Designing a minibinder against a Deinococcus kinase

The binder covered a largely helical surface of a kinase from Deinococcus. Tryptophan, methionine, proline and several leucines gave this surface a nonpolar centre, with charged side chains and a histidine around it. The binder, 80 residues long, met it with its first and third helices.

Target sequence: MRQPRQRAGTAKPPTLFIMVGLPGSGKTTLAKELEIQHHALRLTKDDWMMPLFGWGEFGDQRELVEALLWNMGARALTLGVNVVLDYGLWARSEREDYRARALALGARVDVRFLDVPHEELWRRVQARNARPGAGDVPISAEQLQQYGTMFQRPTEDEMASWRTPE

Starting binder sequence: SRLKELLEYLLEVMERLLEFLSKIVDDEEFRKEAKRQYEEAKDLVDSVDDDDDDDDEDLQEIMDFFIKGVREFRKFREKQ

Predicted complex (target, then binder):
């Protein structure tokens, strides 16, 4: 099952690249690299949440932004264009759902789990808090610990499922 | 081309969202800025050849116009 989409004009199905990780793991940096390398539509959730809803997020607002972004991503995949989903996808059910959506559209799925130990995450977050870029939201040590408890770390069984090609 | 078809779709999404945001922020300056960003994006899309499938700069650029328009909404919303 293949659908062509490649910058060099070779006949390949498009790929949905899924970024998985906590703040400070490097998701957006990798997403920007994949965007260029694969001529992809990059959907970075934070680029939309802050301008639309400001500081402080609620679940309903997040769902609306995610639906908007997925409408654009799904259309790109249907048209044979690669997509990078730069969310975070902390819940296993969400990761499974987006993978299933992409496969149903005939796309390939490439999940990039950025597994960074908490101590290094905190060092990176501290550096970012001290020198924030545009749109960066400061994250406290307590918030990062809380995010870690909310993060449903991929299990060995889940990661094995990512390596089964379609 | 598949790229131009995608760009046209993104332009449609942009138009609808910025029109909706213009109703929330009832401000003439915001409407002017949103329209300016939309027209920049539209000019880009109109300039793309029908058979050009490998220009990722156009995709990045339309999304930049789109996000800039959404950021203008934030600026005018915070004036309240």
């Amino acid at each position: 099952m293949r659908q062509p989409r490649q910058r060099a004009g070779t006949a390949k199905p498009p790929t949905l690249f899924i970024m998985v990780g906590l703040p400070g793991s490097g998701k957006t940096t990798l997403a920007k690299e994949l965007e260029i390398q694969h001529h992809a539509l990059r959907l970075t959730k934070d680029d939309w949440m802050m301008p639309l809803f400001g500081w402080g997020e609620f679940g309903d607002q997040r769902e609306l932004v995610e639906a908007l972004l997925w409408n654009m991503g799904a259309r790109a995949l249907t048209l044979g264009v690669n997509v990078v989903l730069d969310y975070g996808l902390w819940a296993r059910s969400e990761r499974e759902d987006y993978r299933a959506r992409a496969l149903a559209l005939g796309a390939r799925v490439d999940v990039r789990f950025l597994d960074v130990p908490h101590e290094e995450l905190w060092r990176r977050v501290q550096a970012r808090n001290a020198r924030p870029g545009a749109g960066d939201v400061p994250i406290s040590a307590e918030q990062l610990q809380q995010y870690g408890t909310m993060f449903q770390r991929p299990t060995e069984d889940e990661m094995a499922s990512w390596r089964t090609p379609e | 081309s598949r790229l131009k078809e995608l760009l046209e779709y993104l332009l449609e999404v942009m138009e609808r969202l910025l029109e909706f945001l213009s109703k929330i922020v009832d401000d003439e300056e915001f409407r002017k800025e949103a329209k300016r960003q939309y027209e920049e994006a539209k000019d880009l899309v109109d300039s793309v050849d029908d058979d050009d499938d490998d220009d990722d700069e156009d995709l990045q650029e339309i999304m930049d116009f789109f996000i800039k328009g959404v950021r203008e909404f934030r600026k005018f919303r915070e004036k309240q």

All structures and effects described here were computed from models of the interface, and none was measured. Each design was made from the best one so far, called the incumbent, and compared with it. Substituted positions always belong to the binder.

1. With tyrosine in place of Asp56 and isoleucine in place of Arg74, both in the third helix, predicted binding was reduced. Aspartate had hydrogen-bonded to the target's His39, whereas tyrosine only rested against it. Isoleucine kept arginine's contact with target Pro51 but did not reach Gly54. Either loss could have mattered, and the starting design remained the incumbent.

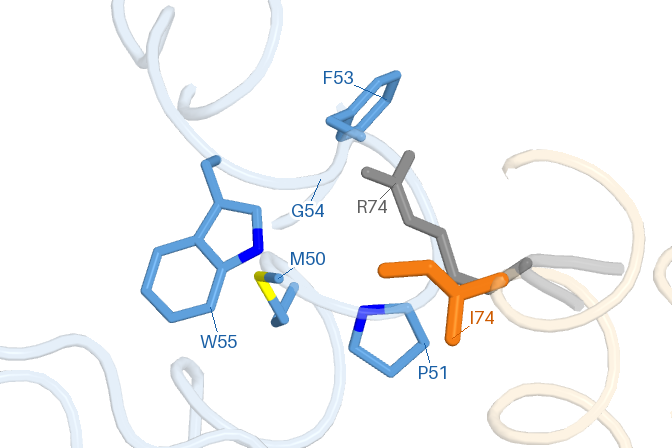
Isoleucine in place of Arg74 beside Pro51 and Gly54, with the old side chain gray, the new one orange and target residues blue. The close-ups each come from a single predicted structure, whose polar contacts are dashed; the description keeps to bonds found in a majority of the models.

2. Asparagine in place of Asp54 and glutamate in place of Ile67, again in the third helix, had a strongly negative predicted effect. Position 54 made no lasting target contact in either form. Ile67 had lain against the target's Asp47 and Trp48, but glutamate held neither, and the binder shifted. An acid probably suited neither the nearby aspartate nor the nonpolar ring.

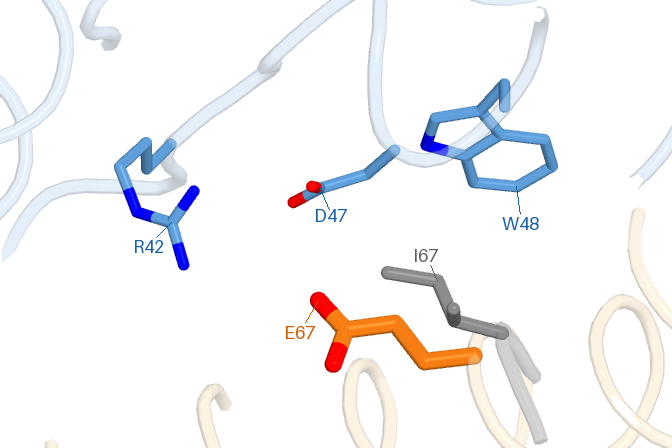
Glutamate in place of Ile67, with target Arg42, Asp47 and Trp48.

3. The design with proline in place of Arg2, in the first helix, and leucine in place of Val70, in the third, came out ahead in the prediction. Proline kept the contact with target Leu79, and leucine, like valine, touched Trp48, Pro51 and Leu52. The binder's Leu17 now met Trp48, while its Arg71 left Pro51. The larger leucine may have filled this nonpolar patch better, though its contribution was not isolated. Both substitutions were carried forward.

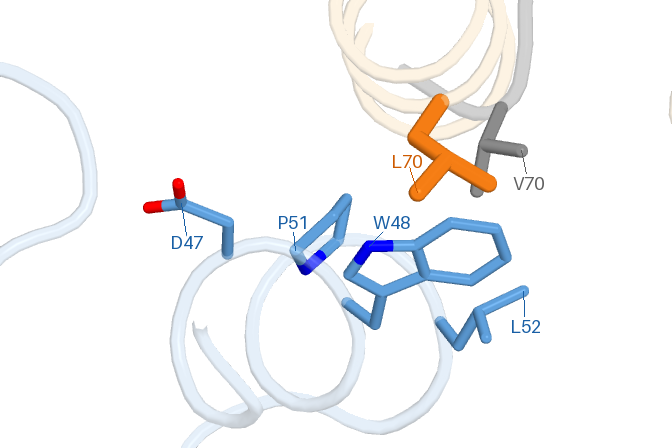
Leucine in place of Val70, with target Trp48, Pro51 and Leu52.

4. Phenylalanine in place of Gln60 and leucine in place of Arg74 were expected to reduce affinity greatly. These third-helix residues had touched the target's Glu35 and Pro51, respectively. The variant could not be placed reliably on the target, so its contacts offered no explanation, and it was set aside.

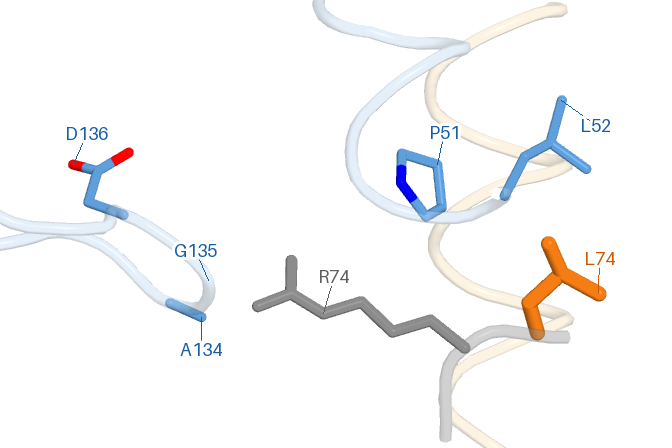
Leucine in place of Arg74, overlaid on the incumbent's pose near target Pro51 and Leu52.

5. Glutamate in place of Pro2 and leucine in place of Glu5 left the design behind in the prediction. Both positions, at the start of the first helix, touched target Leu79 before and after, so the contacts did not explain the decline. Offering that leucine a nonpolar partner at position 5 was not enough in this pairing.

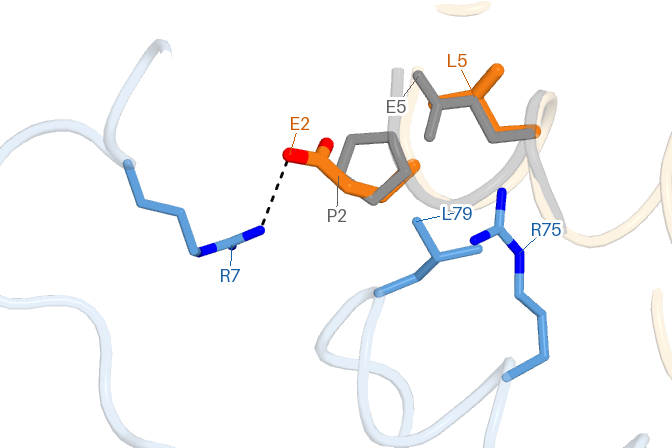
Glutamate in place of Pro2 and leucine in place of Glu5, with target Arg75 and Leu79.

6. With threonine in place of Leu21 and methionine in place of Leu59, predicted binding was sharply reduced. In the third helix, methionine settled against target Leu41, which leucine had only grazed along with His39, Ala40 and Val81. In the first helix, position 21 exchanged target Leu52 for Phe53. Replacing a leucine pairing with a small polar side chain plausibly cost more than methionine could supply.

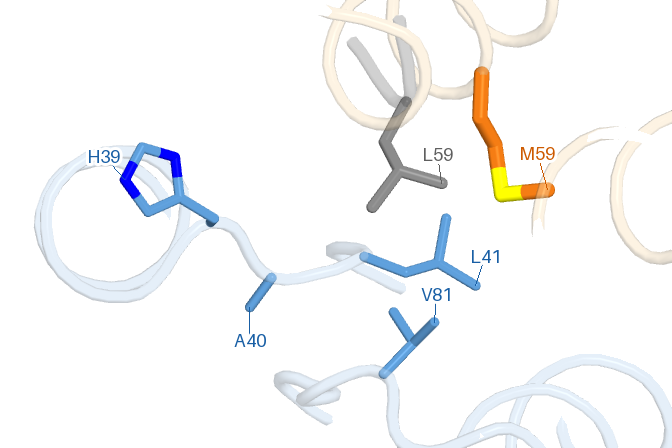
Methionine in place of Leu59, with target His39, Leu41 and Val81.

7. Glycine in place of Asp56 and lysine in place of Arg77, both in the third helix, were expected to enhance affinity. Each gave up a hydrogen bond: glycine merely brushed target His39, and lysine lost arginine's hold on the backbone of Leu52. However, the binder's Arg74 now bonded to the backbones of Pro51 and Leu52, and its Asp55 bonded to His39. Neighbours had apparently taken over both roles, perhaps with better geometry. This design became the incumbent.

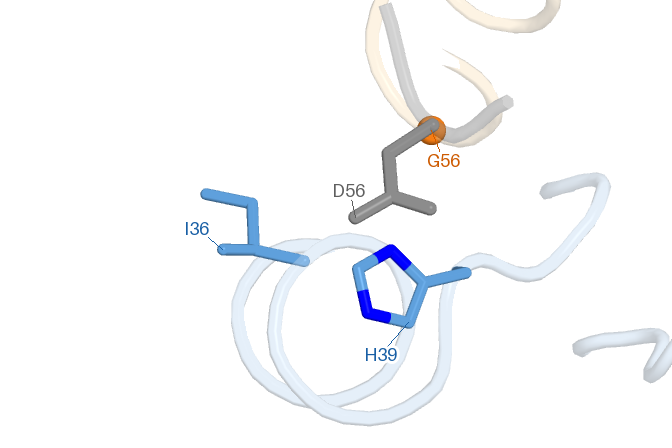
Glycine in place of Asp56, with target Ile36 and His39.

8. Asparagine in place of Asp55 and alanine in place of Gln60 left predicted binding essentially unchanged. Asparagine lost the hydrogen bond to target His39, and alanine kept little of glutamine's contact with Glu35. Several contacts elsewhere also disappeared, while the binder's Arg74 gained one with Phe53. Neither polar side chain on the third helix seemed essential, but the incumbent stayed.

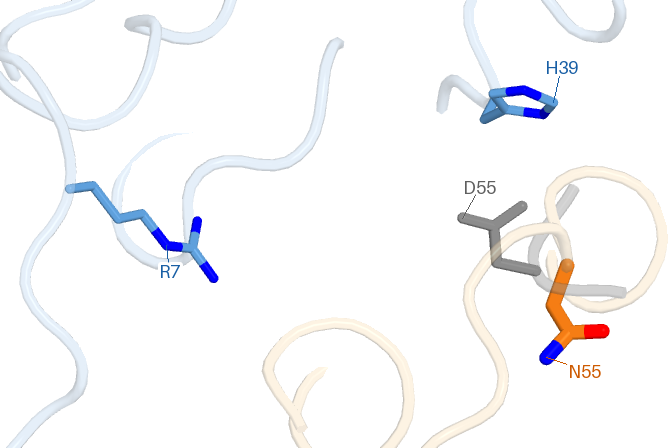
Asparagine in place of Asp55, with target Arg7 and His39.

9. For alanine in place of Leu6 and lysine in place of Met63, the predicted effect was severely negative. Leu6, in the first helix, had nestled among the target's Arg75, Ala76, Leu79 and Val81. Met63, in the third, had spanned Leu41 and Trp48. No dependable binding arrangement emerged, possibly because one nonpolar site lost most of its filling while the other received a charge.

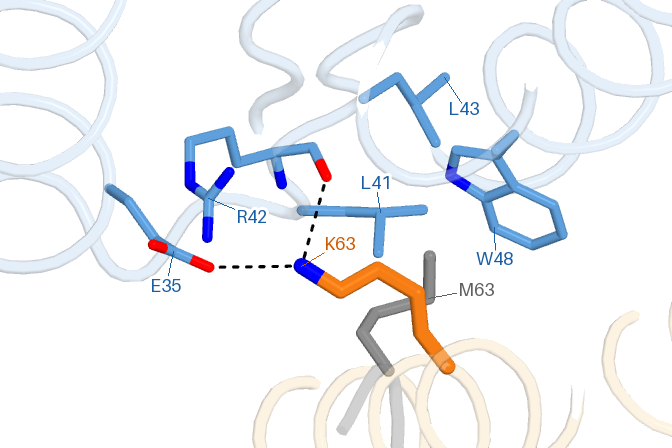
Lysine in place of Met63, with target Leu41, Leu43 and Trp48.

10. Tyrosine in place of Leu6 and valine in place of Ile67 put the design far behind in the prediction. Tyrosine lost target Val81 but reached Leu41 and hydrogen-bonded to the backbone of Met72. The shorter valine lost Trp48 and scarcely reached Asp47. The binder's Pro2, Leu21 and Leu59 also lost their partners, suggesting that extra bulk at one site, too little at the other, or both had disturbed the fit.

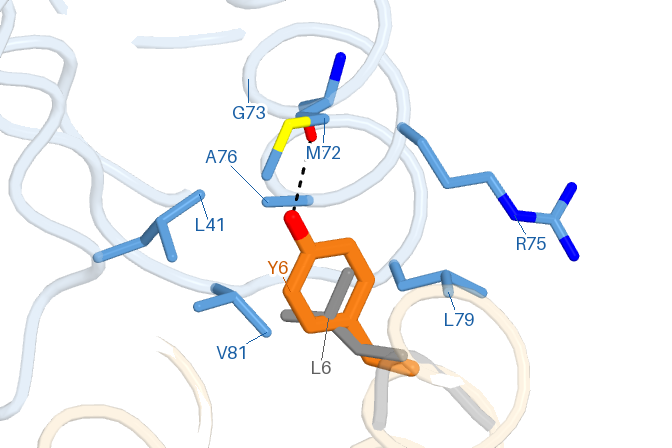
Tyrosine in place of Leu6, with target Leu41, Met72, Arg75 and Leu79.

11. Serine in place of Asp27 and serine in place of Gln60 had a roughly neutral predicted effect. Position 27, in a loop, had no persistent target contact before or after. At position 60, serine only skimmed target Glu35, as alanine had, reinforcing the inference that this contact was dispensable. Neither substitution was kept.

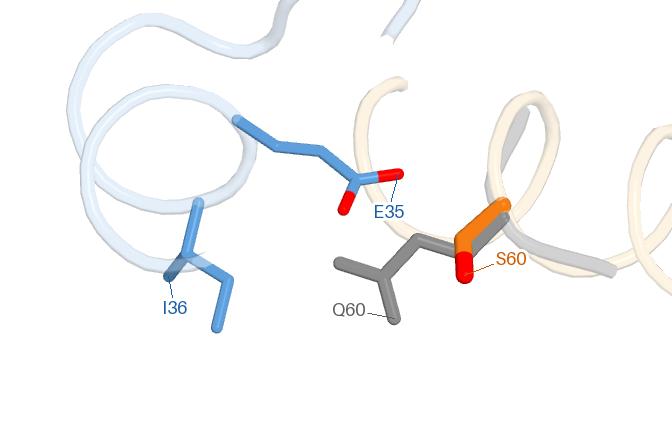
Serine in place of Gln60, with target Glu35 and Ile36.

12. With leucine in place of Phe66 and valine in place of Arg74, predicted binding fell steeply. In the third helix, phenylalanine had bridged the target's Trp48 and Met72, but leucine reached only Trp48. Valine still touched Pro51, yet its side chain could not donate arginine's hydrogen bonds to the target backbone. The binder's Leu21 also left Leu52, so the cost may have been shared across several sites.

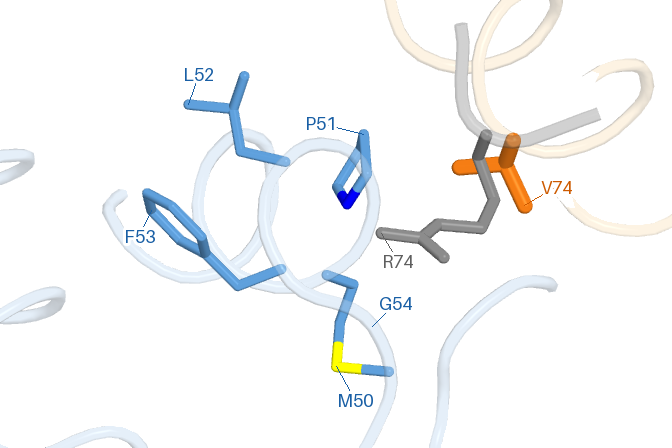
Valine in place of Arg74, with target Pro51, Leu52 and Phe53.

13. Isoleucine in place of Leu6 and glutamate in place of Tyr9, both in the first helix, were expected to reduce affinity substantially. Isoleucine retained target Ala76 and Val81 but lost Arg75 and Leu79. Glutamate kept tyrosine's contact with Arg75 and added Asn71 and Met72, without a salt bridge appearing. The helix gained contacts with target Leu68, while the binder's Phe66 lost Met72 and its Arg74 lost the bond to Pro51. Seating one helix differently seemed to loosen the other.

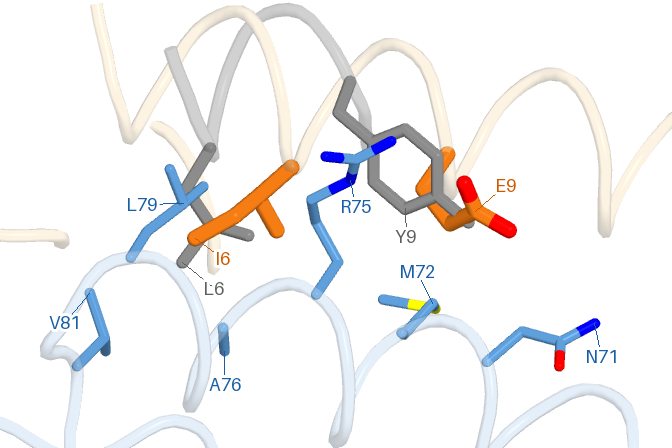
Isoleucine in place of Leu6 and glutamate in place of Tyr9, with target Met72, Arg75 and Leu79.

14. Phenylalanine in place of Leu10 and glutamine in place of Met63 had a large negative effect in the prediction. Phenylalanine, in the first helix, kept target Met72 and added Leu41. Glutamine traded methionine's packing against Leu41 and Trp48 for hydrogen bonds to Trp48 and the Arg42 backbone. The binder's Leu17 and Phe66 lost Trp48 and Met72, respectively. The new bonds probably could not repay the disruption of the nonpolar centre.

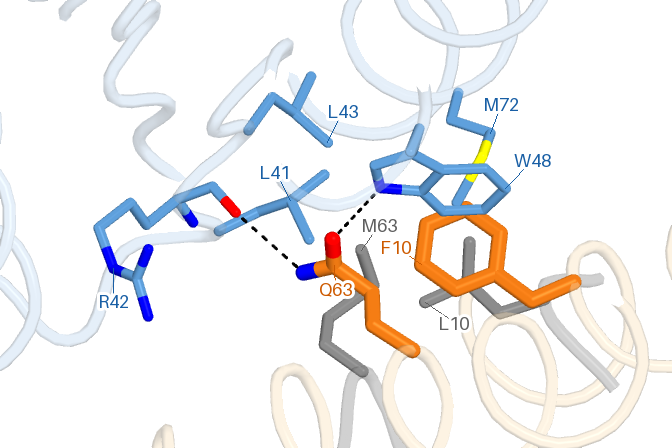
Glutamine in place of Met63 and phenylalanine in place of Leu10, with target Leu41, Arg42, Trp48 and Met72.

15. With histidine in place of Gln60 and valine in place of Arg74, the design came out far behind in the prediction. Histidine formed a hydrogen bond to target Glu35, which glutamine had simply touched. Valine again kept Pro51 but forfeited the backbone bonds, and the binder's Leu21 and Phe73 both left Leu52. The resemblance to design 12 pointed to the loss of Arg74 as a likely common cause.

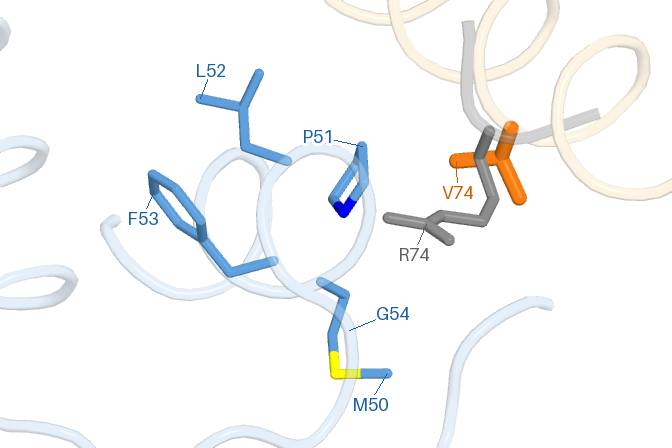
Valine in place of Arg74, with target Pro51, Leu52 and Gly54.

16. Alanine in place of Gly56 and leucine in place of Gln60 reduced predicted binding. Alanine made fuller contact with target His39, and leucine stayed against Glu35, although it could not hydrogen-bond to that acid. The binder's Leu6 lost Arg75 and its Leu17 lost Trp48, but both losses had also occurred in design 8 without a net cost. The contacts therefore left the decline largely unexplained.

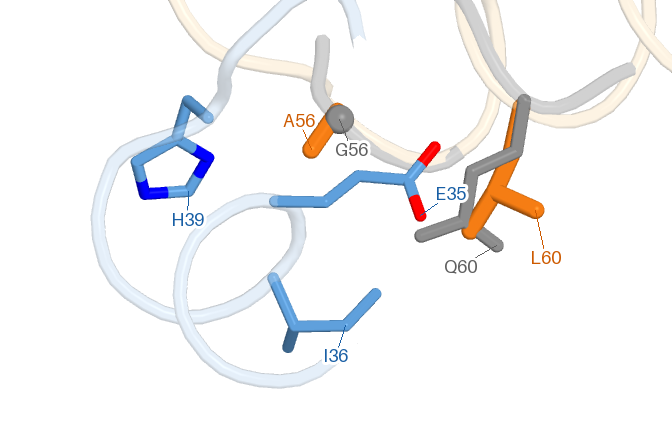
Leucine in place of Gln60 and alanine in place of Gly56, with target Glu35, Ile36 and His39.

17. With lysine in place of Tyr9 and arginine in place of Leu59, the predicted effect was strongly negative. Tyr9 had rested on the target's Arg75, and Leu59 on its Leu41. The model found no convincing placement for the variant. Positive charges facing an arginine and a nonpolar strand residue were a plausible cause, though their effects could not be separated.

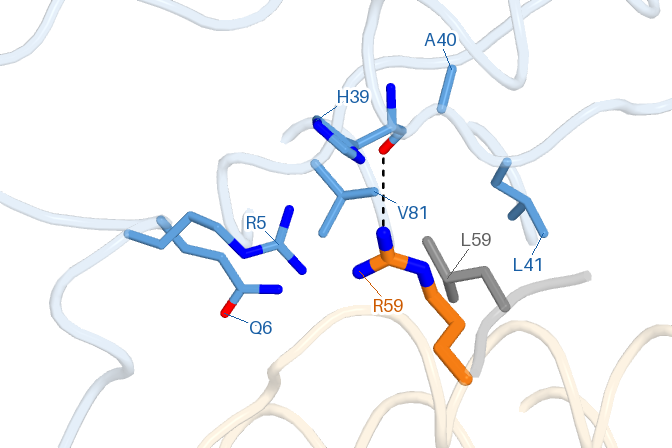
Arginine in place of Leu59, with target His39, Leu41 and Val81.

The best overall was design 7, which carried proline in place of Arg2, glycine in place of Asp56, leucine in place of Val70 and lysine in place of Arg77. Its interface was modelled with confidence, and its predicted binding was greatly improved over the start.

Final binder sequence: SPLKELLEYLLEVMERLLEFLSKIVDDEEFRKEAKRQYEEAKDLVDSVDDDDDDDGEDLQEIMDFFIKGLREFRKFKEKQ

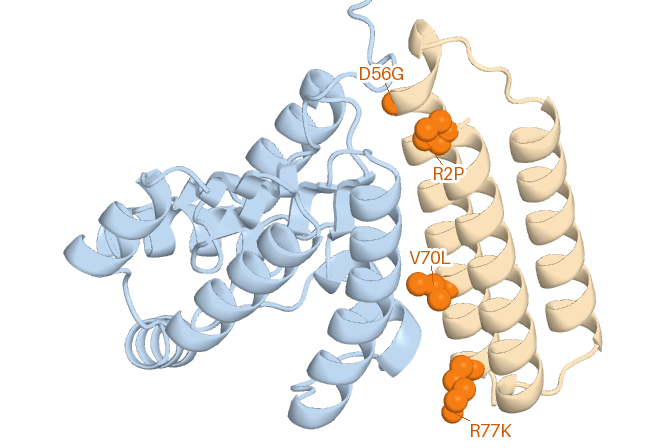
The final complex, with the target pale blue, the binder pale orange and side chains that differ from the start as orange spheres.

Because substitutions came in pairs, the preferences of single positions remained inferences. The predictions favored a closely fitted nonpolar face: binder Met63, Phe66, Ile67 and Leu70 around target Trp48, Leu10 against Met72, Leu59 against Leu41, and Leu21 and Phe73 against Leu52. They also favored Leu6 beside target Ala76, Leu79 and Val81, Tyr9 against Arg75, and Arg74 as a hydrogen-bond donor to the backbones of Pro51 and Leu52. Near target His39 and Glu35, glycine suited position 56, and small side chains were tolerated at 60. The predictions argued against charged or polar groups at 21, 59, 63 and 67, a charge at 9, a change of size or branching at 6, and an aliphatic replacement for Arg74.